Biochemist: The target is a sulfurtransferase TusA family protein from Burkholderiaceae: MEPNARFDAEWDAGDLGCGELLLKLRVKLRAMPGRIIRLIARDRGAIEDIPSYCRITGHRLLMADPEQGIFFIQARD

The starting nanobody is: QVQLVESGGGLVQAGGSLRLSCAASGFTSSIDFTAWYRQAPGKEREWVAAIFSRDGSTKYADSVKGRFTISRDNAKNTVYLQMNSLKPEDTAVYYCYVNAEDDYWGQGTQVTVSA

Predicted structure:
Amino acid sequence: MEPNARFDAEWDAGDLGCGELLLKLRVKLRAMPGRIIRLIARDRGAIEDIPSYCRITGHRLLMADPEQGIFFIQARD
Amino acid sequence: QVQLVESGGGLVQAGGSLRLSCAASGFTSSIDFTAWYRQAPGKEREWVAAIFSRDGSTKYADSVKGRFTISRDNAKNTVYLQMNSLKPEDTAVYYCYVNAEDDYWGQGTQVTVSA
Repeated sequence: MEPNARFDAEWDAGDLGCGELLLKLRVKLRAMPGRIIRLIARDRGAIEDIPSYCRITGHRLLMADPEQGIFFIQARD
Repeated sequence: QVQLVESGGGLVQAGGSLRLSCAASGFTSSIDFTAWYRQAPGKEREWVAAIFSRDGSTKYADSVKGRFTISRDNAKNTVYLQMNSLKPEDTAVYYCYVNAEDDYWGQGTQVTVSA
């Protein structure tokens, strides 16, 4: 978790549950191929689902801090 | 009230050009990026192009690279999509999408490219 980690977009998803968070995340990532989003999530279910979502969709999970709810995701091409 | 208003759509012959505009108003948070999506009848909405606020960089879907250019006029809070060398397969409703504190979508503008 680098203080100077690169990202192109940042999204604080707040308390959004996993279903709604992932639907909105899908729209964002589709528009930013190769780019990195810094995602902040607070819902425990959503936090648990983000790594599986990246694996299934082919997006690259560059960094995950589940305790802080912070994720860096590089959108696939 | 956040509003996105697309304009510039219309009917054009193949090989022609159109310029779409997306005028944004009412945003209180910074915008991360603006994108264009399009949806042809019976198809899923597909991403077309994006412009990022932090560095002004642009990205394009492979199907439009070299033909479409996305640009931004910060003074007018407006993003443009210049569409050149249009093909019938570009026919769709074009939607402006803004990524900020939330998802924002325009109502769409129809582009029809005739053979």

Structural biologist: Every structure and binding verdict here comes from prediction, not measurement.

Biochemist: Numbering each chain sequentially, what does D32Q do? That CDR1 aspartate rests against target A9.

Structural biologist: It is expected to enhance affinity greatly, and this mutant becomes the current lead. Glutamine keeps the A9 contact and hydrogen-bonds to the backbone of target E10. Its extra reach toward this strand probably outweighs the loss of two links, from binder N99 and D103 to target K28 and K24.

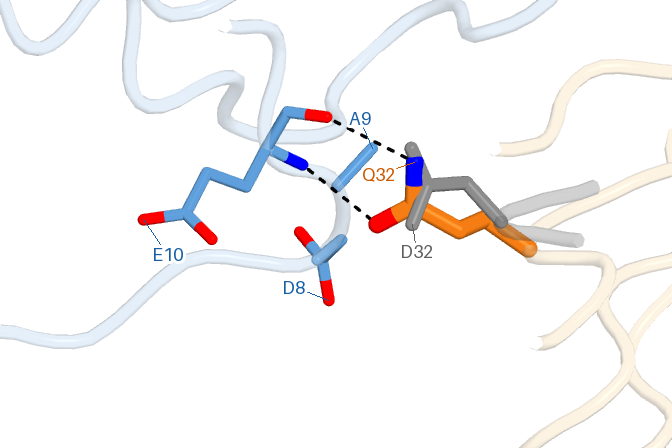
D32Q, with the old side chain gray, the new one orange, and target D8, A9 and E10 blue. Only one of the repeated predictions is pictured each time, with dashes for its possible hydrogen bonds; the discussion ignores those that don't recur across predictions.

Biochemist: And Y97I? This CDR3 tyrosine lies against V27 on a target helix.

Structural biologist: Predicted binding is weaker, so tyrosine stays. Isoleucine only grazes target V27 and A31, suggesting a poorer fit to the helix, and binder D55 loses its salt bridge to target R35.

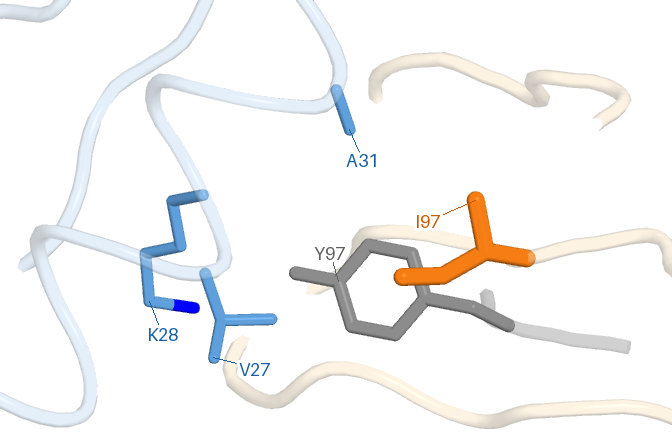
Y97I beside target V27, K28 and A31.

Biochemist: What about N99D, A100T and E101D together? The old CDR3 residues only brush target A9, E10, W11 and K28.

Structural biologist: The combination is computed to be highly favorable and joins D32Q in the current lead. D99 forms a salt bridge with target K28, and T100's backbone hydrogen-bonds to that lysine. D101 lies against target W11 and bonds to it through its own backbone. Charge pairing and a better-anchored loop plausibly help, though no single change can take the credit.

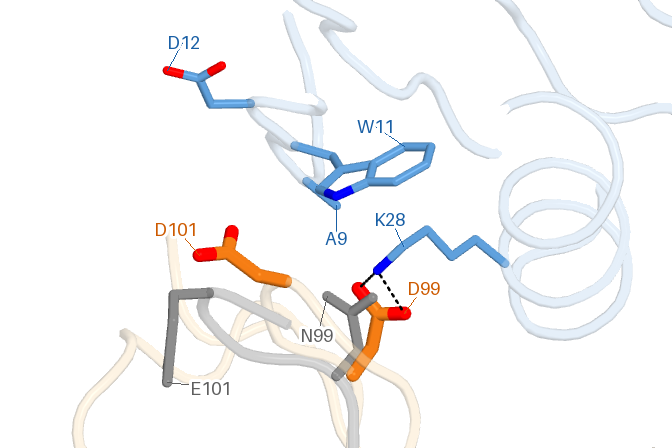
E101D and N99D with target A9, W11, D12 and K28.

Biochemist: T100 holds target K28 through its backbone. How does T100F fare?

Structural biologist: Predicted binding is much weaker, and the mutant cannot be placed reliably. A bulky ring might disturb the loop's shape, but there are no dependable contacts to confirm that.

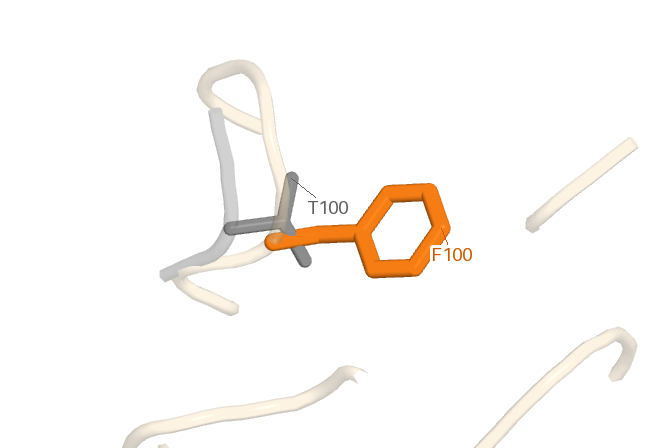
Close-up of the binder's T100F change.

Biochemist: In the current lead, Y97 touches both V27 and A31 of the target. What does Y97W do?

Structural biologist: It is expected to reduce affinity sharply. Tryptophan keeps both contacts, but binder K59 and D101 lose their packing against target P33 and W11. The larger ring may shift the surrounding interface.

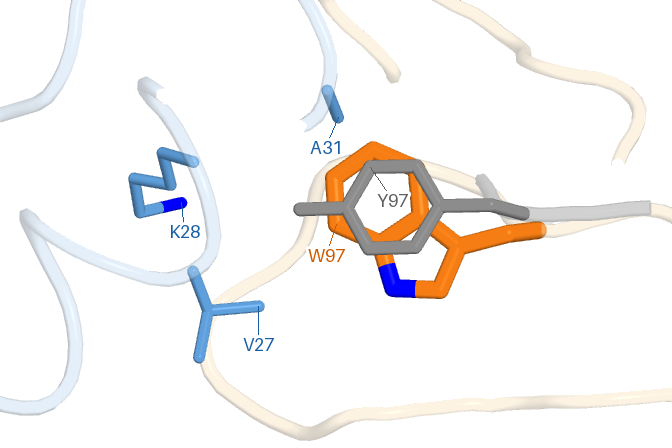
Y97W alongside target V27, K28 and A31.

Biochemist: How about Q32N, T100S and D101Q? The existing residues contact target A9 and E10, K28, and W11, respectively.

Structural biologist: Together they are computed to be strongly unfavorable. Their hydrogen bonds survive, but position 32 stops packing against target E10, and position 101 against W11. Close fit seems to matter beyond hydrogen bonding, though the three effects cannot be separated.

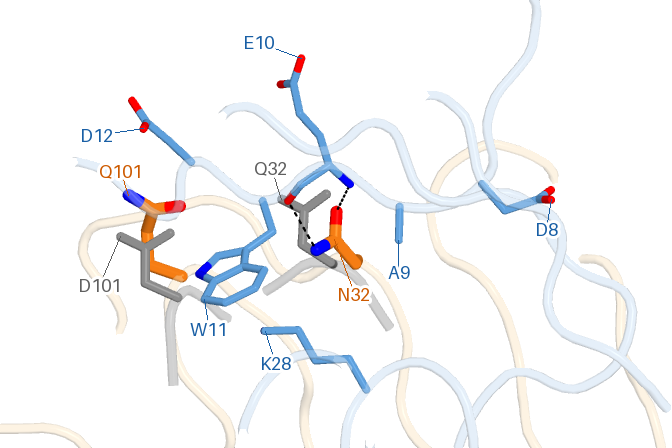
Q32N and D101Q with target A9, E10, W11 and K28.

Biochemist: And Y97A, removing the ring that meets target V27 and A31?

Structural biologist: Predicted binding is far weaker, with no trustworthy arrangement of the complex. A methyl group is probably too small to cover that helical patch.

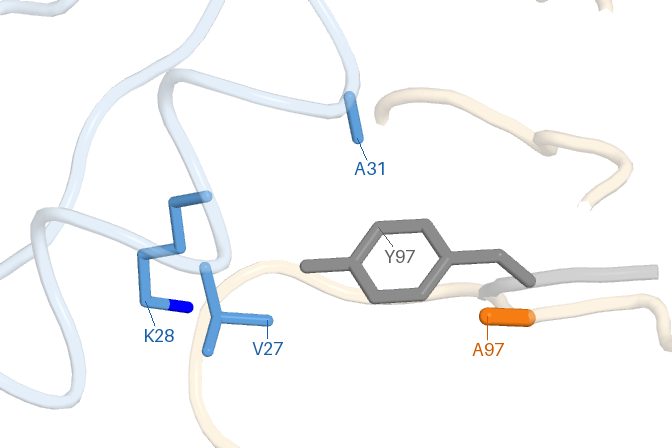
Y97A shown with target V27, K28 and A31.

Biochemist: D101 sits against target W11 and hydrogen-bonds to it. What happens with D101M?

Structural biologist: This change is expected to reduce affinity substantially. Methionine lies against target E10 and D12 instead, while binder F33 and F52 lose contact with target A9 and D8. Giving up the W11 anchor may unsettle the binder along this strand.

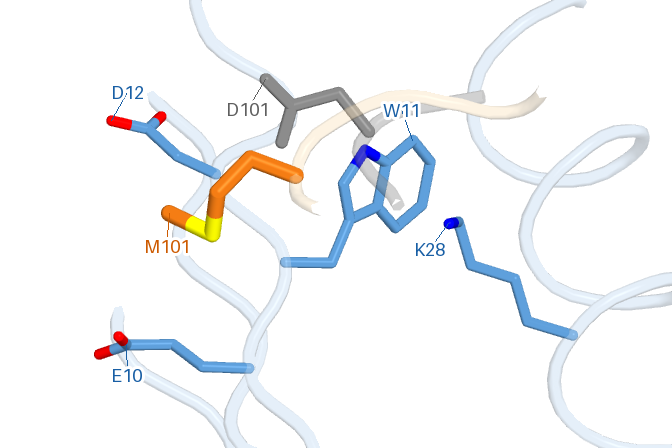
D101M among target E10, W11, D12 and K28.

Biochemist: What of F33Y, Y97N and D101E? F33 in CDR1 touches target A9, A31 and M32, while the other two meet V27, A31 and W11.

Structural biologist: That set is computed to be unfavorable. Y33 hydrogen-bonds to target K28's backbone but packs only against A31, which N97 scarcely reaches. E101's backbone bonds to target W11 and K28, without the earlier packing. The added polar contacts apparently fail to repay the lost nonpolar ones.

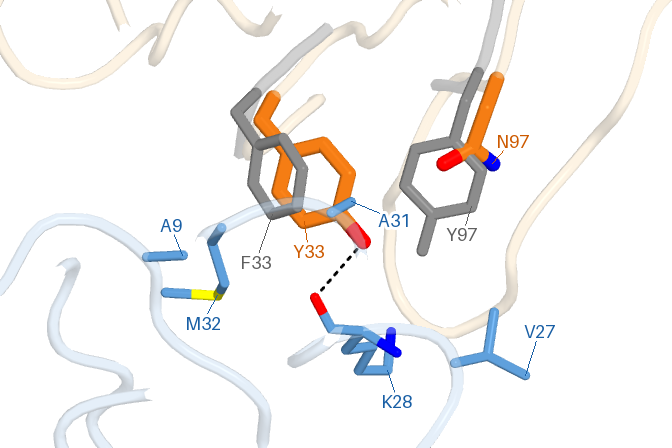
F33Y and Y97N with target A9, V27, K28, A31 and M32.

Biochemist: And Y97L, putting leucine where tyrosine covers target V27 and A31?

Structural biologist: Predicted binding is essentially unchanged, and the current lead keeps tyrosine. Leucine only skims target A31, so an aromatic ring appears dispensable. The contacts don't explain why leucine is tolerated when isoleucine, in an earlier lead, is not.

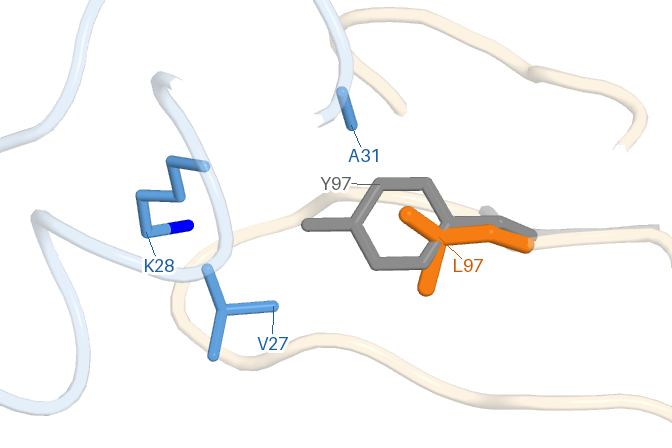
Y97L next to target V27, K28 and A31.

Biochemist: What does D101V do at the contact with target W11?

Structural biologist: It is computed to be very unfavorable. Valine hardly reaches W11, the backbone hydrogen bond disappears, and binder F33 and F52 lose the same contacts as with methionine. Aspartate may support a loop shape that these hydrophobic residues do not.

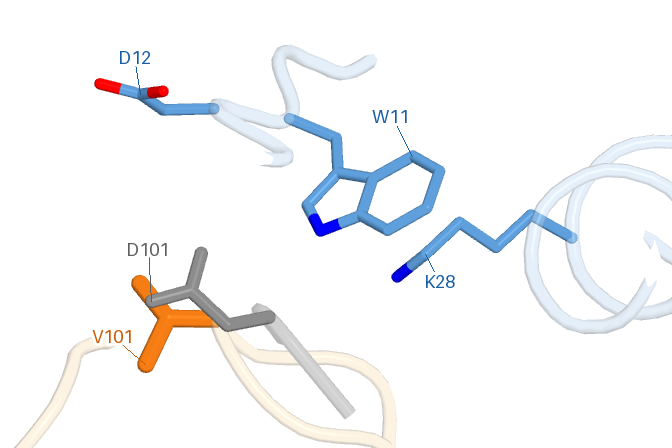
D101V with target W11, D12 and K28.

Biochemist: Consider Y97M, D99E and D103F. Y97 touches target V27 and A31, D99 pairs with K28, and D103 also meets V27.

Structural biologist: Predicted binding is much weaker, and the binder's placement is uncertain. Lengthening the acid or adding a ring could disrupt the fit along the helix, but no one change can be blamed.

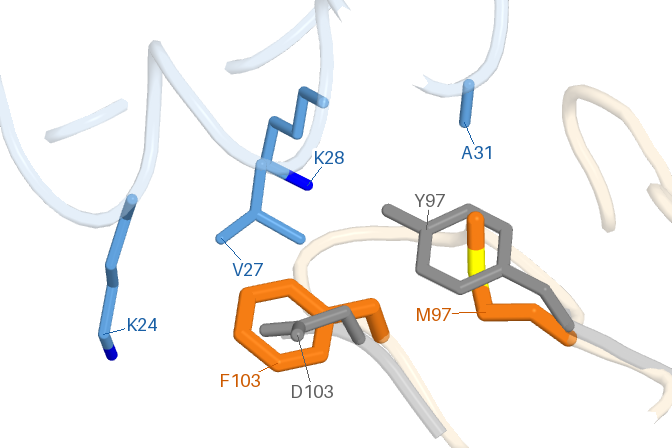
D103F and Y97M with target K24, V27, K28 and A31.

Biochemist: In CDR2, F52 nestles against target D8, M32 and R35. What about F52W?

Structural biologist: It is expected to reduce affinity markedly. Tryptophan touches the same residues, but binder R54 leaves target F7, and binder T58 loses its backbone bond to R35. The larger ring may displace its own loop, a cost that a new salt bridge from binder D103 to target K24 apparently cannot offset.

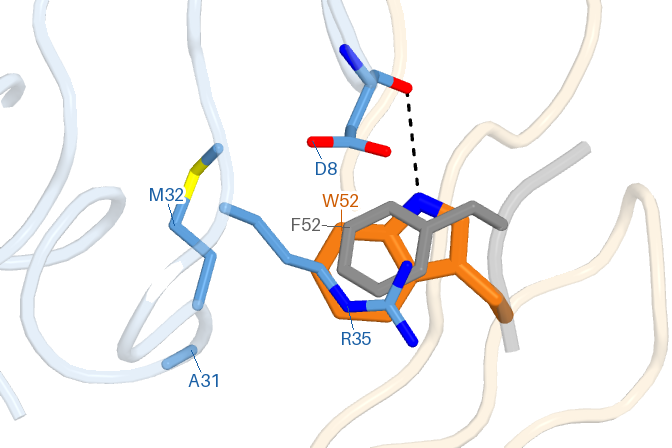
F52W beside target D8, A31, M32 and R35.

Biochemist: And F33W, where phenylalanine spans target A9, A31 and M32?

Structural biologist: That is computed to be highly unfavorable, and no reliable binding mode emerges. The space between the target's strand and helix may be too tight for tryptophan.

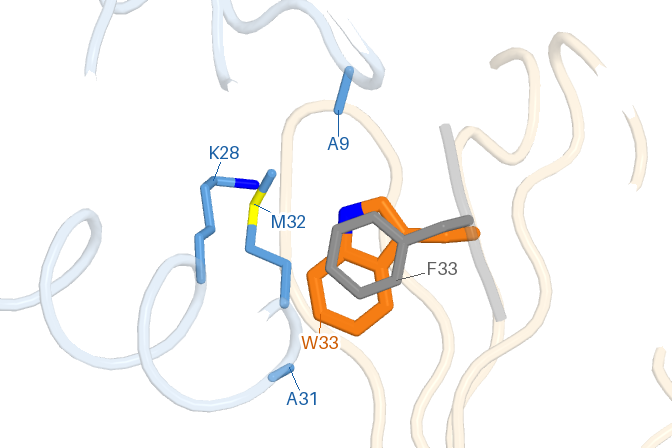
F33W with target A9, K28, A31 and M32.

Biochemist: How do A35K, F52R and S57D fare? Binder A35 grazes target A31, F52 meets target D8, M32 and R35, and S57 hydrogen-bonds to that arginine.

Structural biologist: Predicted binding is far weaker, and the complex is too uncertain to assign contacts. Three new charges around a partly nonpolar surface may be hard to accommodate.

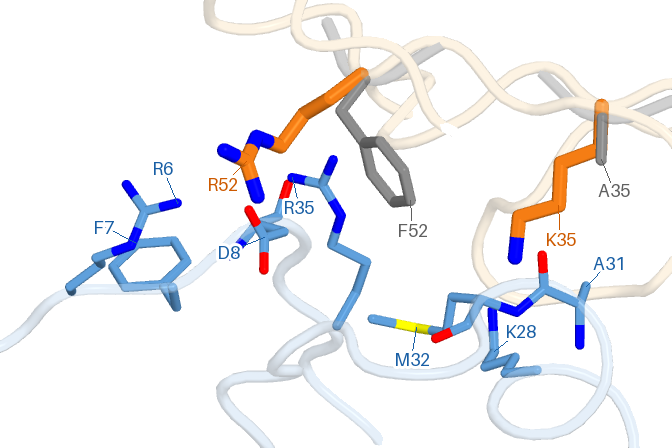
F52R and A35K overlaid on the current lead's pose, with target D8, A31, M32 and R35.

Biochemist: Q32 lies along target A9 and E10 and bonds to the E10 backbone. What does Q32I give?

Structural biologist: The change is expected to reduce affinity greatly, with no dependable placement. Isoleucine's side chain cannot donate that hydrogen bond, which is a plausible cause.

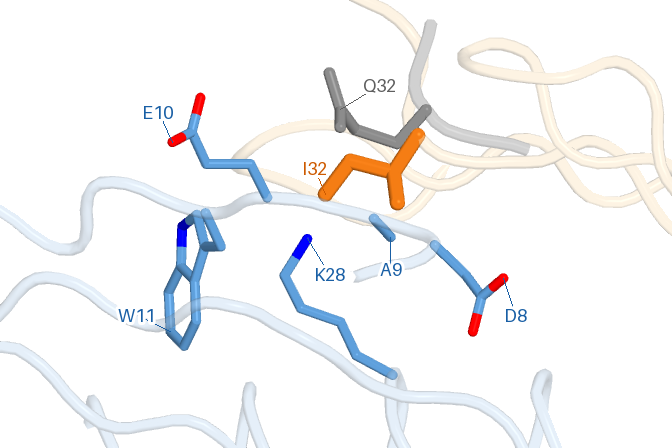
Q32I superimposed on the current lead's pose, with target A9, E10 and W11.

Biochemist: And R54V, S57T and D101R? The present residues contact target F7, R35 and W11, respectively.

Structural biologist: This mutant is computed to be strongly unfavorable, and its position is unresolved. An arginine near target K28 might be repelled, but the two CDR2 changes could matter as much.

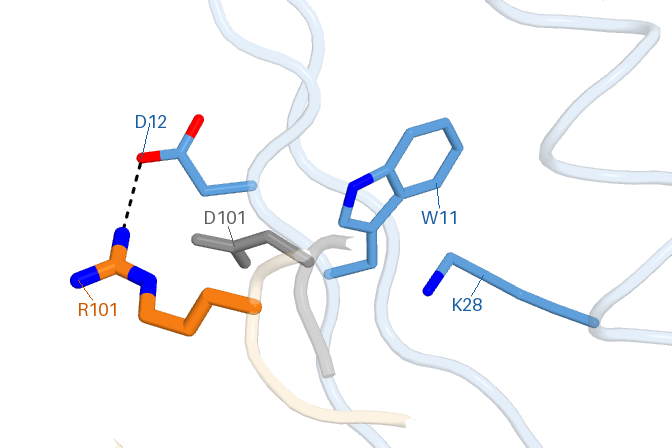
D101R shown with target W11, D12 and K28.

Biochemist: Which design comes out best overall?

Structural biologist: The one carrying D32Q, N99D, A100T and E101D, whose predicted binding is far stronger than the starting nanobody's: QVQLVESGGGLVQAGGSLRLSCAASGFTSSIQFTAWYRQAPGKEREWVAAIFSRDGSTKYADSVKGRFTISRDNAKNTVYLQMNSLKPEDTAVYYCYVDTDDDYWGQGTQVTVSA

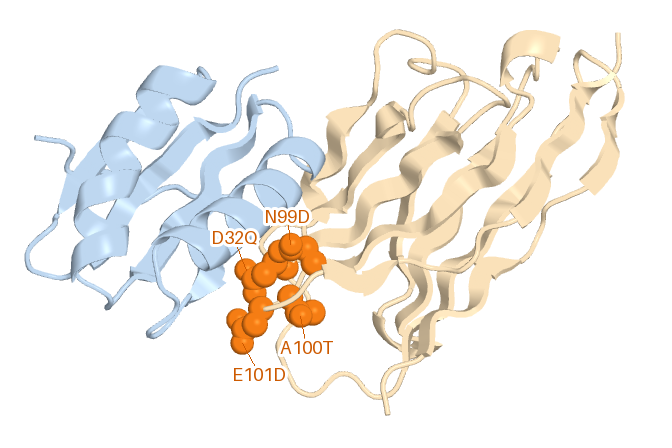
The final complex, with the target pale blue, the binder pale orange, and side chains that differ from the start as orange spheres.

Biochemist: So what does this target want from a binder?

Structural biologist: The predictions favor polar residues that both hydrogen-bond and fit closely along the target's A9 to W11 strand: glutamine at binder position 32 and aspartate at 101. They also favor an acidic CDR3 facing the helix lysines, with binder D99 pairing with K28, binder D102 with K24, and threonine at 100 lending a backbone bond.

Around target A31 and M32, they favor phenylalanine at binder positions 33 and 52, with framework Y37 and W47 adding contacts. Tyrosine or leucine suits binder position 97. In CDR2, S57 and T58 hold target R35 and K59 pairs with target D77, though their individual worth is untested.

The predictions argue against tryptophan at 33, 52 or 97, alanine or isoleucine at 97, and hydrophobic replacements at 32, 100 or 101. A larger side chain can keep all its own contacts and still cost the binder others elsewhere.